# Edits to a nanobody against a Parcubacteria response regulatory domain-containing protein

Target sequence: MTNEQKRVFIVEDDEHLAKVYAVKFSQEGIATSFAGTGEGAVSRIAAEKPDLIILDLMIPRKDGFTVLEEIKKDPSLATIPVLILSNLGQSSDKKRALDLGASDYMVKIEHSVQEVFDKAKSYLGK

Starting nanobody, numbered sequentially along the chain: QVQLQESGGGLVQAGDSLRLSCTTSGSISSIVATGWFRQAPGEEREFGASILTGGEIEYADSVKGRFTISRDNAKNTVYLQMNSLKAEDTAVYYCAAFVLNTRGGGSITPYWGQGTQVTVSS

Structure prediction before any mutation:
Amino acid sequence: MTNEQKRVFIVEDDEHLAKVYAVKFSQEGIATSFAGTGEGAVSRIAAEKPDLIILDLMIPRKDGFTVLEEIKKDPSLATIPVLILSNLGQSSDKKRALDLGASDYMVKIEHSVQEVFDKAKSYLGK
Amino acid sequence: QVQLQESGGGLVQAGDSLRLSCTTSGSISSIVATGWFRQAPGEEREFGASILTGGEIEYADSVKGRFTISRDNAKNTVYLQMNSLKAEDTAVYYCAAFVLNTRGGGSITPYWGQGTQVTVSS
């Protein structure tokens, strides 16, 4: 039973928003971890080996594009899907993230919490 | 560390009622939500109902109106009252406690009971 436990790692500096997603995921039996900065996020991801990463590009202390790049350059982490959830809505930001290996890109103002949650579940095999 | 114990499962007829109990012990002050999930043979575990420490309650559509979750804080126990049971409700029912850990920026991790079998015959 416990070997079916899914984990989502959320990199988001808005603590309130991160907790809203954590509550939604917990109601589906999914564990969550969260980091409020890019600094140290990759080392925690490497230690925890989550099934999905939700990454805000606009985070303090380390550029979200740099975090994404580091994840995708590490062979042990590169297969973990990364869903970008960011206020950056320009096509060039989206193209850059996808070119770096992001699995999907969602602009925060364009999507409800429920829409983001449903998209995330699709990457967890739900 | 949190320990959970479910009880109250059994074999019943369609239309009957059953009440499940989930008692938590150990480091329970960090629990932020407790919920009931179920797993039918050959299926993935699915959400049934949950209650947050603040009292907010949510139900899956398939059980809404028939199941009621409640909590007795004095006994550290969460109940699932299941009314108007259907054959489709046959499953192993699991209690889960969701524990907040604030180290390293934070995490919420579910801890699961061993499950209790509910079988509804037609």

All structures and effects described here were computed by comparing predicted complexes, and none was measured.

## Ser50→Gly

The first round edited the binder's Ser50, a CDR2 residue that only grazed the target's Gln27. Glycine was predicted to stabilize the complex greatly, and this design became the current lead. Gly50 made no steady contact, although the binder's Arg45 now rested against the target's Asn3. Removing the side chain may have let its neighbours settle, but the contacts hardly explained so large a gain.

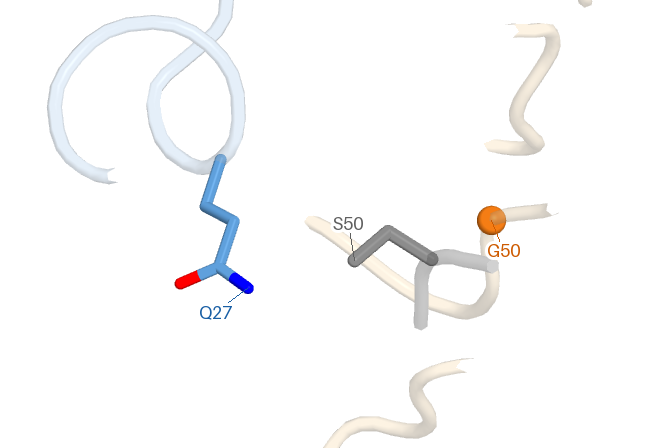
Ser50→Gly beside the target's Gln27, with the old side chain in gray, the new one in orange and target residues in blue. These views use one predicted model apiece and draw its polar contacts as dashes; the text counts only contacts that most of the models share.

## Gly105→Ile

Gly105, in CDR3, lightly touched the target's Phe34 and Arg44. The calculation strongly disfavored isoleucine here. No reliable pose emerged, perhaps because the loop needed glycine's small size or backbone freedom.

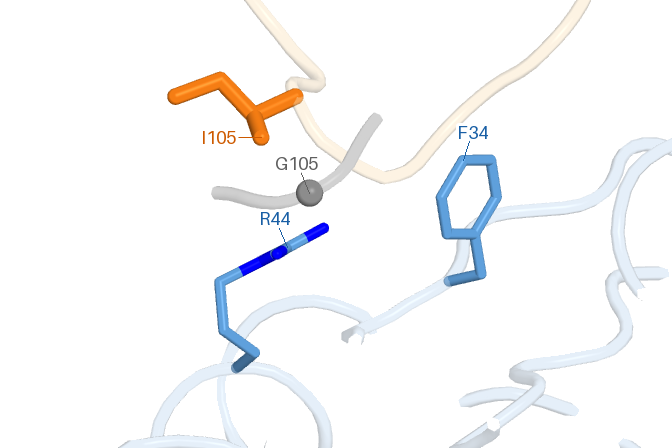
Gly105→Ile with the target's Phe34 and Arg44.

## Gly106→Asn

The next CDR3 residue, Gly106, formed backbone hydrogen bonds to the target's Phe34 and Arg44. Its replacement by asparagine was predicted to destabilize the complex. Asn106 kept both bonds and also lay against Phe34, so the contacts left the loss unexplained.

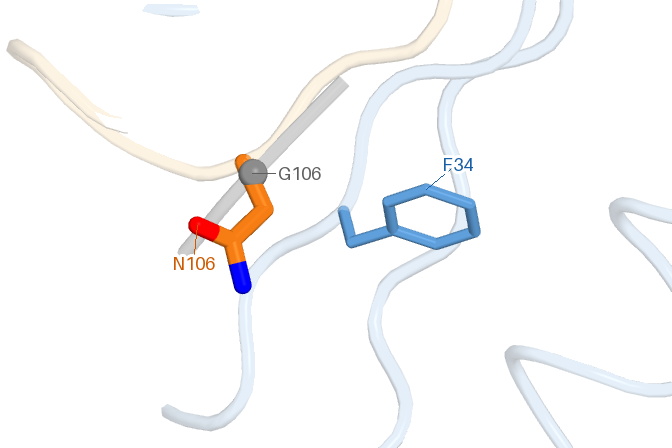
Gly106→Asn with the target's Phe34.

## Pro110→Leu

Pro110 of CDR3 sat against the target's Gln5 and Ala31. Leucine was heavily disfavored by the calculation. The complex could not be modelled with confidence, suggesting that a longer hydrophobic side chain was no substitute for the compact ring.

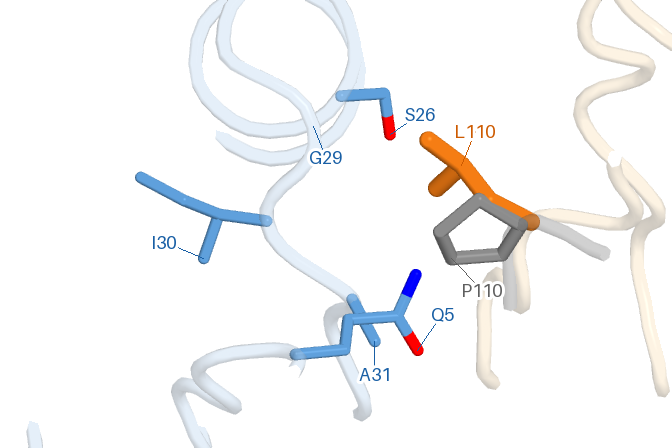
Pro110→Leu among the target's Gln5, Ser26, Gly29, Ile30 and Ala31.

## Ile108→Thr

In CDR3, Ile108 paired its backbone with the target's strand residue Thr32 and leaned on Phe34. Threonine was predicted to destabilize the complex. It kept the pairing and added hydrogen bonds to Thr32 and Arg7, but lost the Phe34 contact. Other contacts shifted too, and the binder's Thr109 lost its bond to Arg7. The new polar bonds apparently could not make up for lost hydrophobic packing and a rearranged interface.

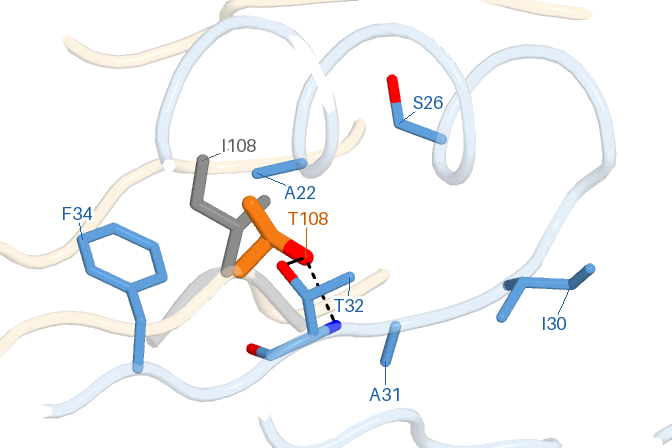
Ile108→Thr near the target's Ala31, Thr32 and Phe34.

## Gly106→Pro

This round replaced Gly106, with its backbone bonds to the target's Phe34 and Arg44, by proline. The calculation favored the edit, and it joined Ser50→Gly in the current lead. Pro106 kept both bonds and packed against Phe34, while the binder's Tyr94 reached the target's Met1. Since asparagine had also touched Phe34 without benefit, the gain may have come from the nonpolar ring holding the loop in a suitable shape.

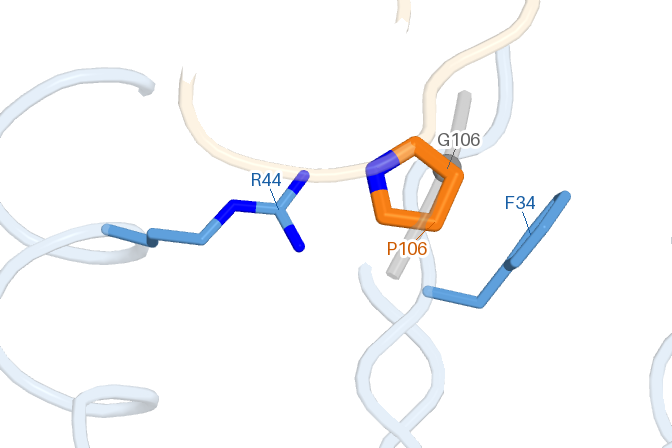
Gly106→Pro with the target's Phe34 and Arg44.

## Glu58→Phe

Glu58, in CDR2, brushed the target's Gln27. Phenylalanine left the predicted stability essentially unchanged and was not retained. Its ring met the target's helix residue Val23, and the binder's Phe37 gained a contact with Glu28, but Tyr94 left Met1. These changes may have offset one another.

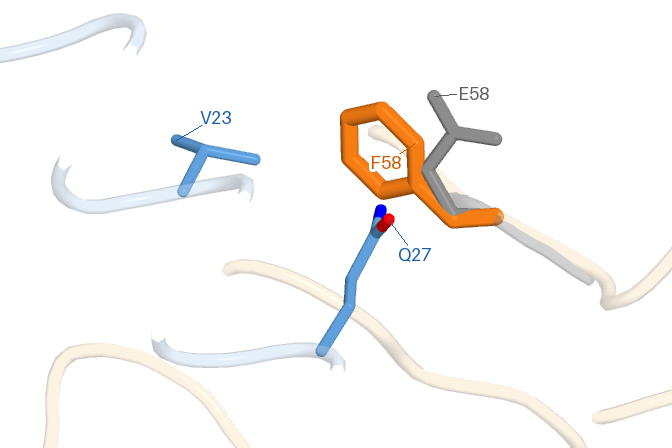
Glu58→Phe with the target's Val23 and Gln27.

## Glu58→Phe and Gly104→Leu

Glu58, lying near the target's Gln27, was again changed to phenylalanine, now alongside leucine at CDR3's Gly104, whose backbone bonded to the target's Arg44. The pair was predicted to stabilize the complex, and both edits entered the current lead. Phe58 lay on Val23, whereas Leu104 lost the hydrogen bond and only skimmed Arg44. Because Phe58 alone had been neutral, the gain probably came from Leu104 or the combination, though the contacts did not show how.

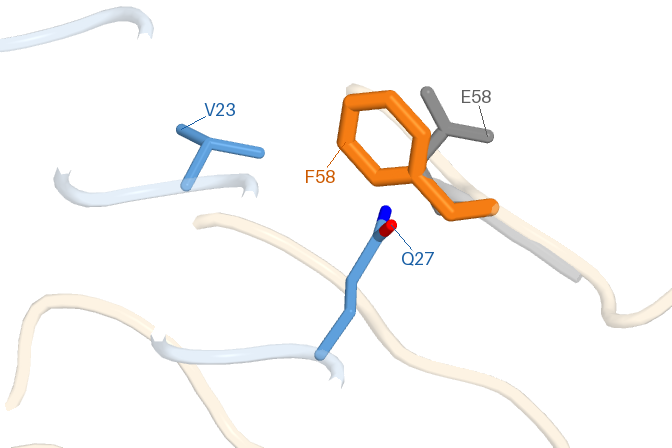
Glu58→Phe with the target's Val23 and Gln27.

## Phe98→Tyr

Phe98 of CDR3 covered the target's Ser26 and Gly29, where a helix gave way to a loop. Tyrosine was disfavored by the calculation. It stayed against Ser26 and formed a hydrogen bond to that residue's backbone, but lost Gly29. Accommodating the hydroxyl may have drawn the ring out of its close fit.

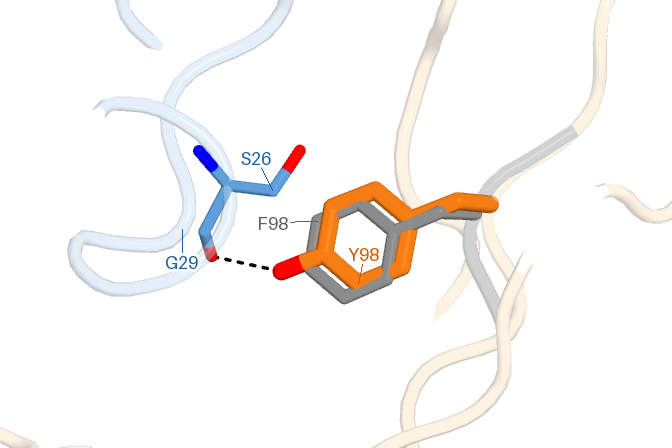
Phe98→Tyr with the target's Ser26 and Gly29.

## Pro110→Ser

Serine was next placed at the binder's Pro110, which rested on the target's Gln5 and Ala31. A large destabilization was predicted, and no dependable pose was found. With both larger and smaller replacements faring badly, proline's particular shape or backbone restraint seemed to matter.

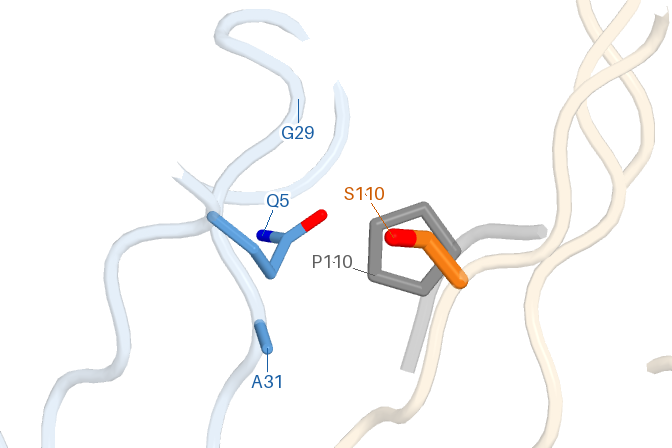
Pro110→Ser, laid onto the earlier design's pose, with the target's Gln5, Gly29 and Ala31.

## Phe98→Pro and Gly105→Pro

Prolines replaced two CDR3 residues: Phe98, which lay over the target's Ser26 and Gly29, and Gly105, which grazed Arg44. The calculation strongly disfavored the pair and could not place the binder with confidence. Either the missing aromatic ring or a distorted loop could have been responsible.

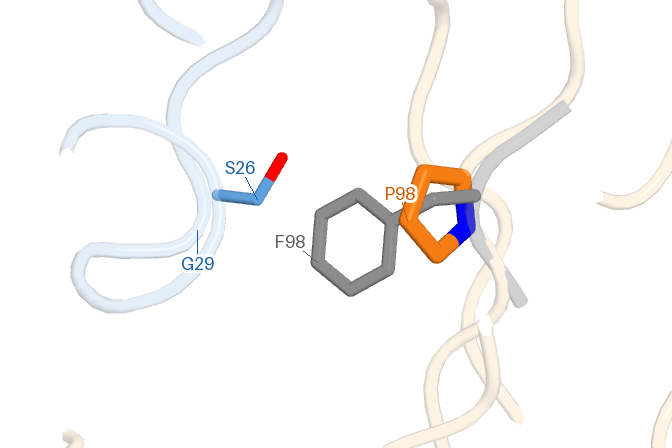
Phe98→Pro, laid onto the earlier design's pose, with the target's Ser26 and Gly29.

## Phe58→Leu

The binder's Phe58, in contact with the target's Val23, was changed to leucine. Predicted stability stayed about level, and the current lead kept phenylalanine. Leu58 only brushed Val23 and Gln27, suggesting that close packing here contributed little.

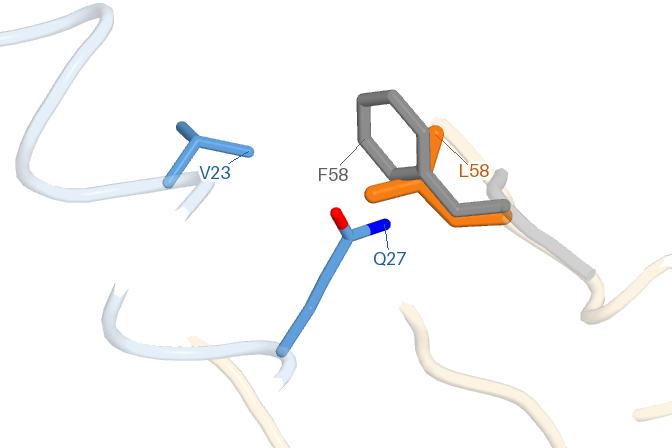
Phe58→Leu with the target's Val23 and Gln27.

## Phe98→His and Pro110→Tyr

Histidine replaced the binder's Phe98, over the target's Ser26 and Gly29, while tyrosine replaced Pro110, against Gln5 and Ala31. Together they were predicted to destabilize the complex severely, leaving no trustworthy pose. A more polar ring at 98 and a bulky one at 110 were both plausible causes, and this round could not separate them.

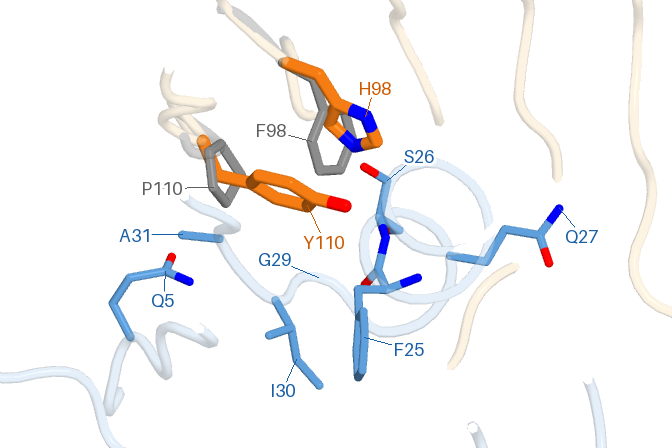
Pro110→Tyr and Phe98→His, laid onto the earlier design's pose, near the target's Gln5, Ser26, Gly29 and Ala31.

## Phe98→Tyr and Thr109→Ile

Tyrosine at the binder's Phe98, the partner of the target's Ser26 and Gly29, was combined with isoleucine at CDR3's Thr109, which hydrogen-bonded to the target's Arg7. This variant was heavily disfavored by the calculation, and its pose was uncertain. Tyr98 alone had cost less, so removing the threonine hydroxyl probably added to the penalty, although Thr109→Ile was not tested alone.

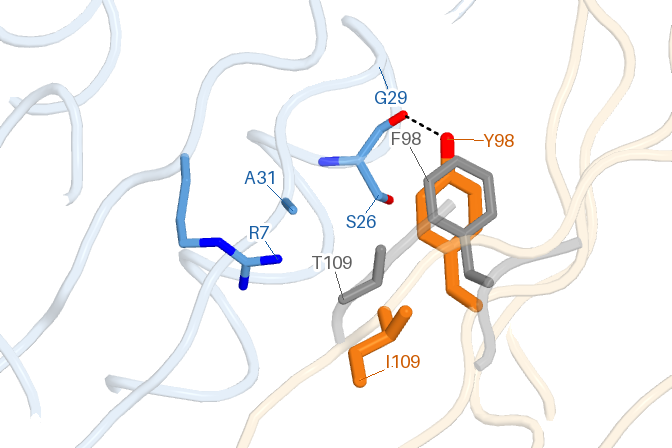
Phe98→Tyr and Thr109→Ile with the target's Arg7, Ser26, Gly29 and Ala31.

## Phe58→Gln and Pro110→Leu

Glutamine replaced the binder's Phe58, on the target's Val23, and leucine replaced Pro110, on Gln5 and Ala31. The calculation predicted a large destabilization and gave no reliable pose. Pro110→Leu had done the same alone in an earlier design, so little could be inferred about glutamine.

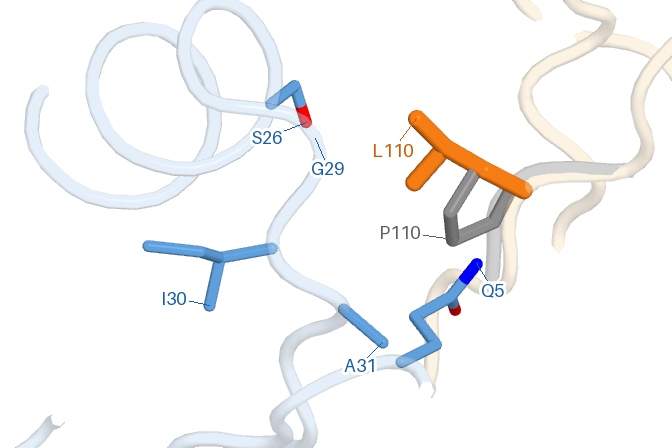
Pro110→Leu among the target's Gln5, Ser26, Gly29, Ile30 and Ala31.

## Phe58→Ile

Isoleucine was tried in place of the binder's Phe58, which lay against the target's Val23. The calculation was largely indifferent, and the current lead stood. Like leucine, Ile58 made only glancing contact with Val23 and Gln27, consistent with a tolerant position.

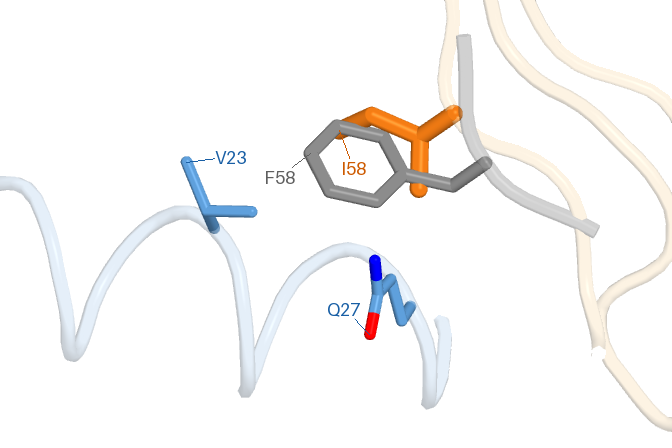
Phe58→Ile with the target's Val23 and Gln27.

## The resulting design

The best design carried Ser50→Gly, Glu58→Phe, Gly104→Leu and Gly106→Pro. Its interface was modelled with confidence, and the complex was predicted to be far more stable than at the start.

Final sequence: QVQLQESGGGLVQAGDSLRLSCTTSGSISSIVATGWFRQAPGEEREFGAGILTGGEIFYADSVKGRFTISRDNAKNTVYLQMNSLKAEDTAVYYCAAFVLNTRLGPSITPYWGQGTQVTVSS

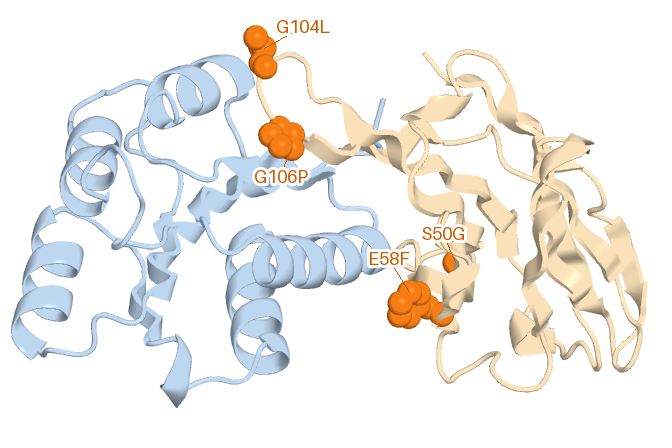
The whole final complex, with the target in pale blue, the binder in pale orange and side chains that differ from the start as orange spheres.

## What the predictions favored

The modelled interface rested on CDR3 running along the target's strand from Ala31 to Phe34, with Pro106 and Ile108 pairing through the backbone and Ser107 against Ser33. The predictions favored nonpolar side chains at binder positions 106 and 108, beside Phe34, and proline at 110, against Gln5 and Ala31. They also favored phenylalanine at 98, over Ser26 and Gly29, and probably a hydrogen-bonding residue at 109, facing Arg7. The framework residues Phe37, Phe47 and Trp112, never edited, contacted the target around Gln27, Gly29 and Gln5.

Glycine was preferred at binder position 50, and leucine at 104 was favored in the company of Phe58, while position 58 itself accepted several side chains. The predictions argued against replacing Pro110, adding bulk at Gly105, or trading the close packing of Phe98 or Ile108 for extra hydrogen bonds.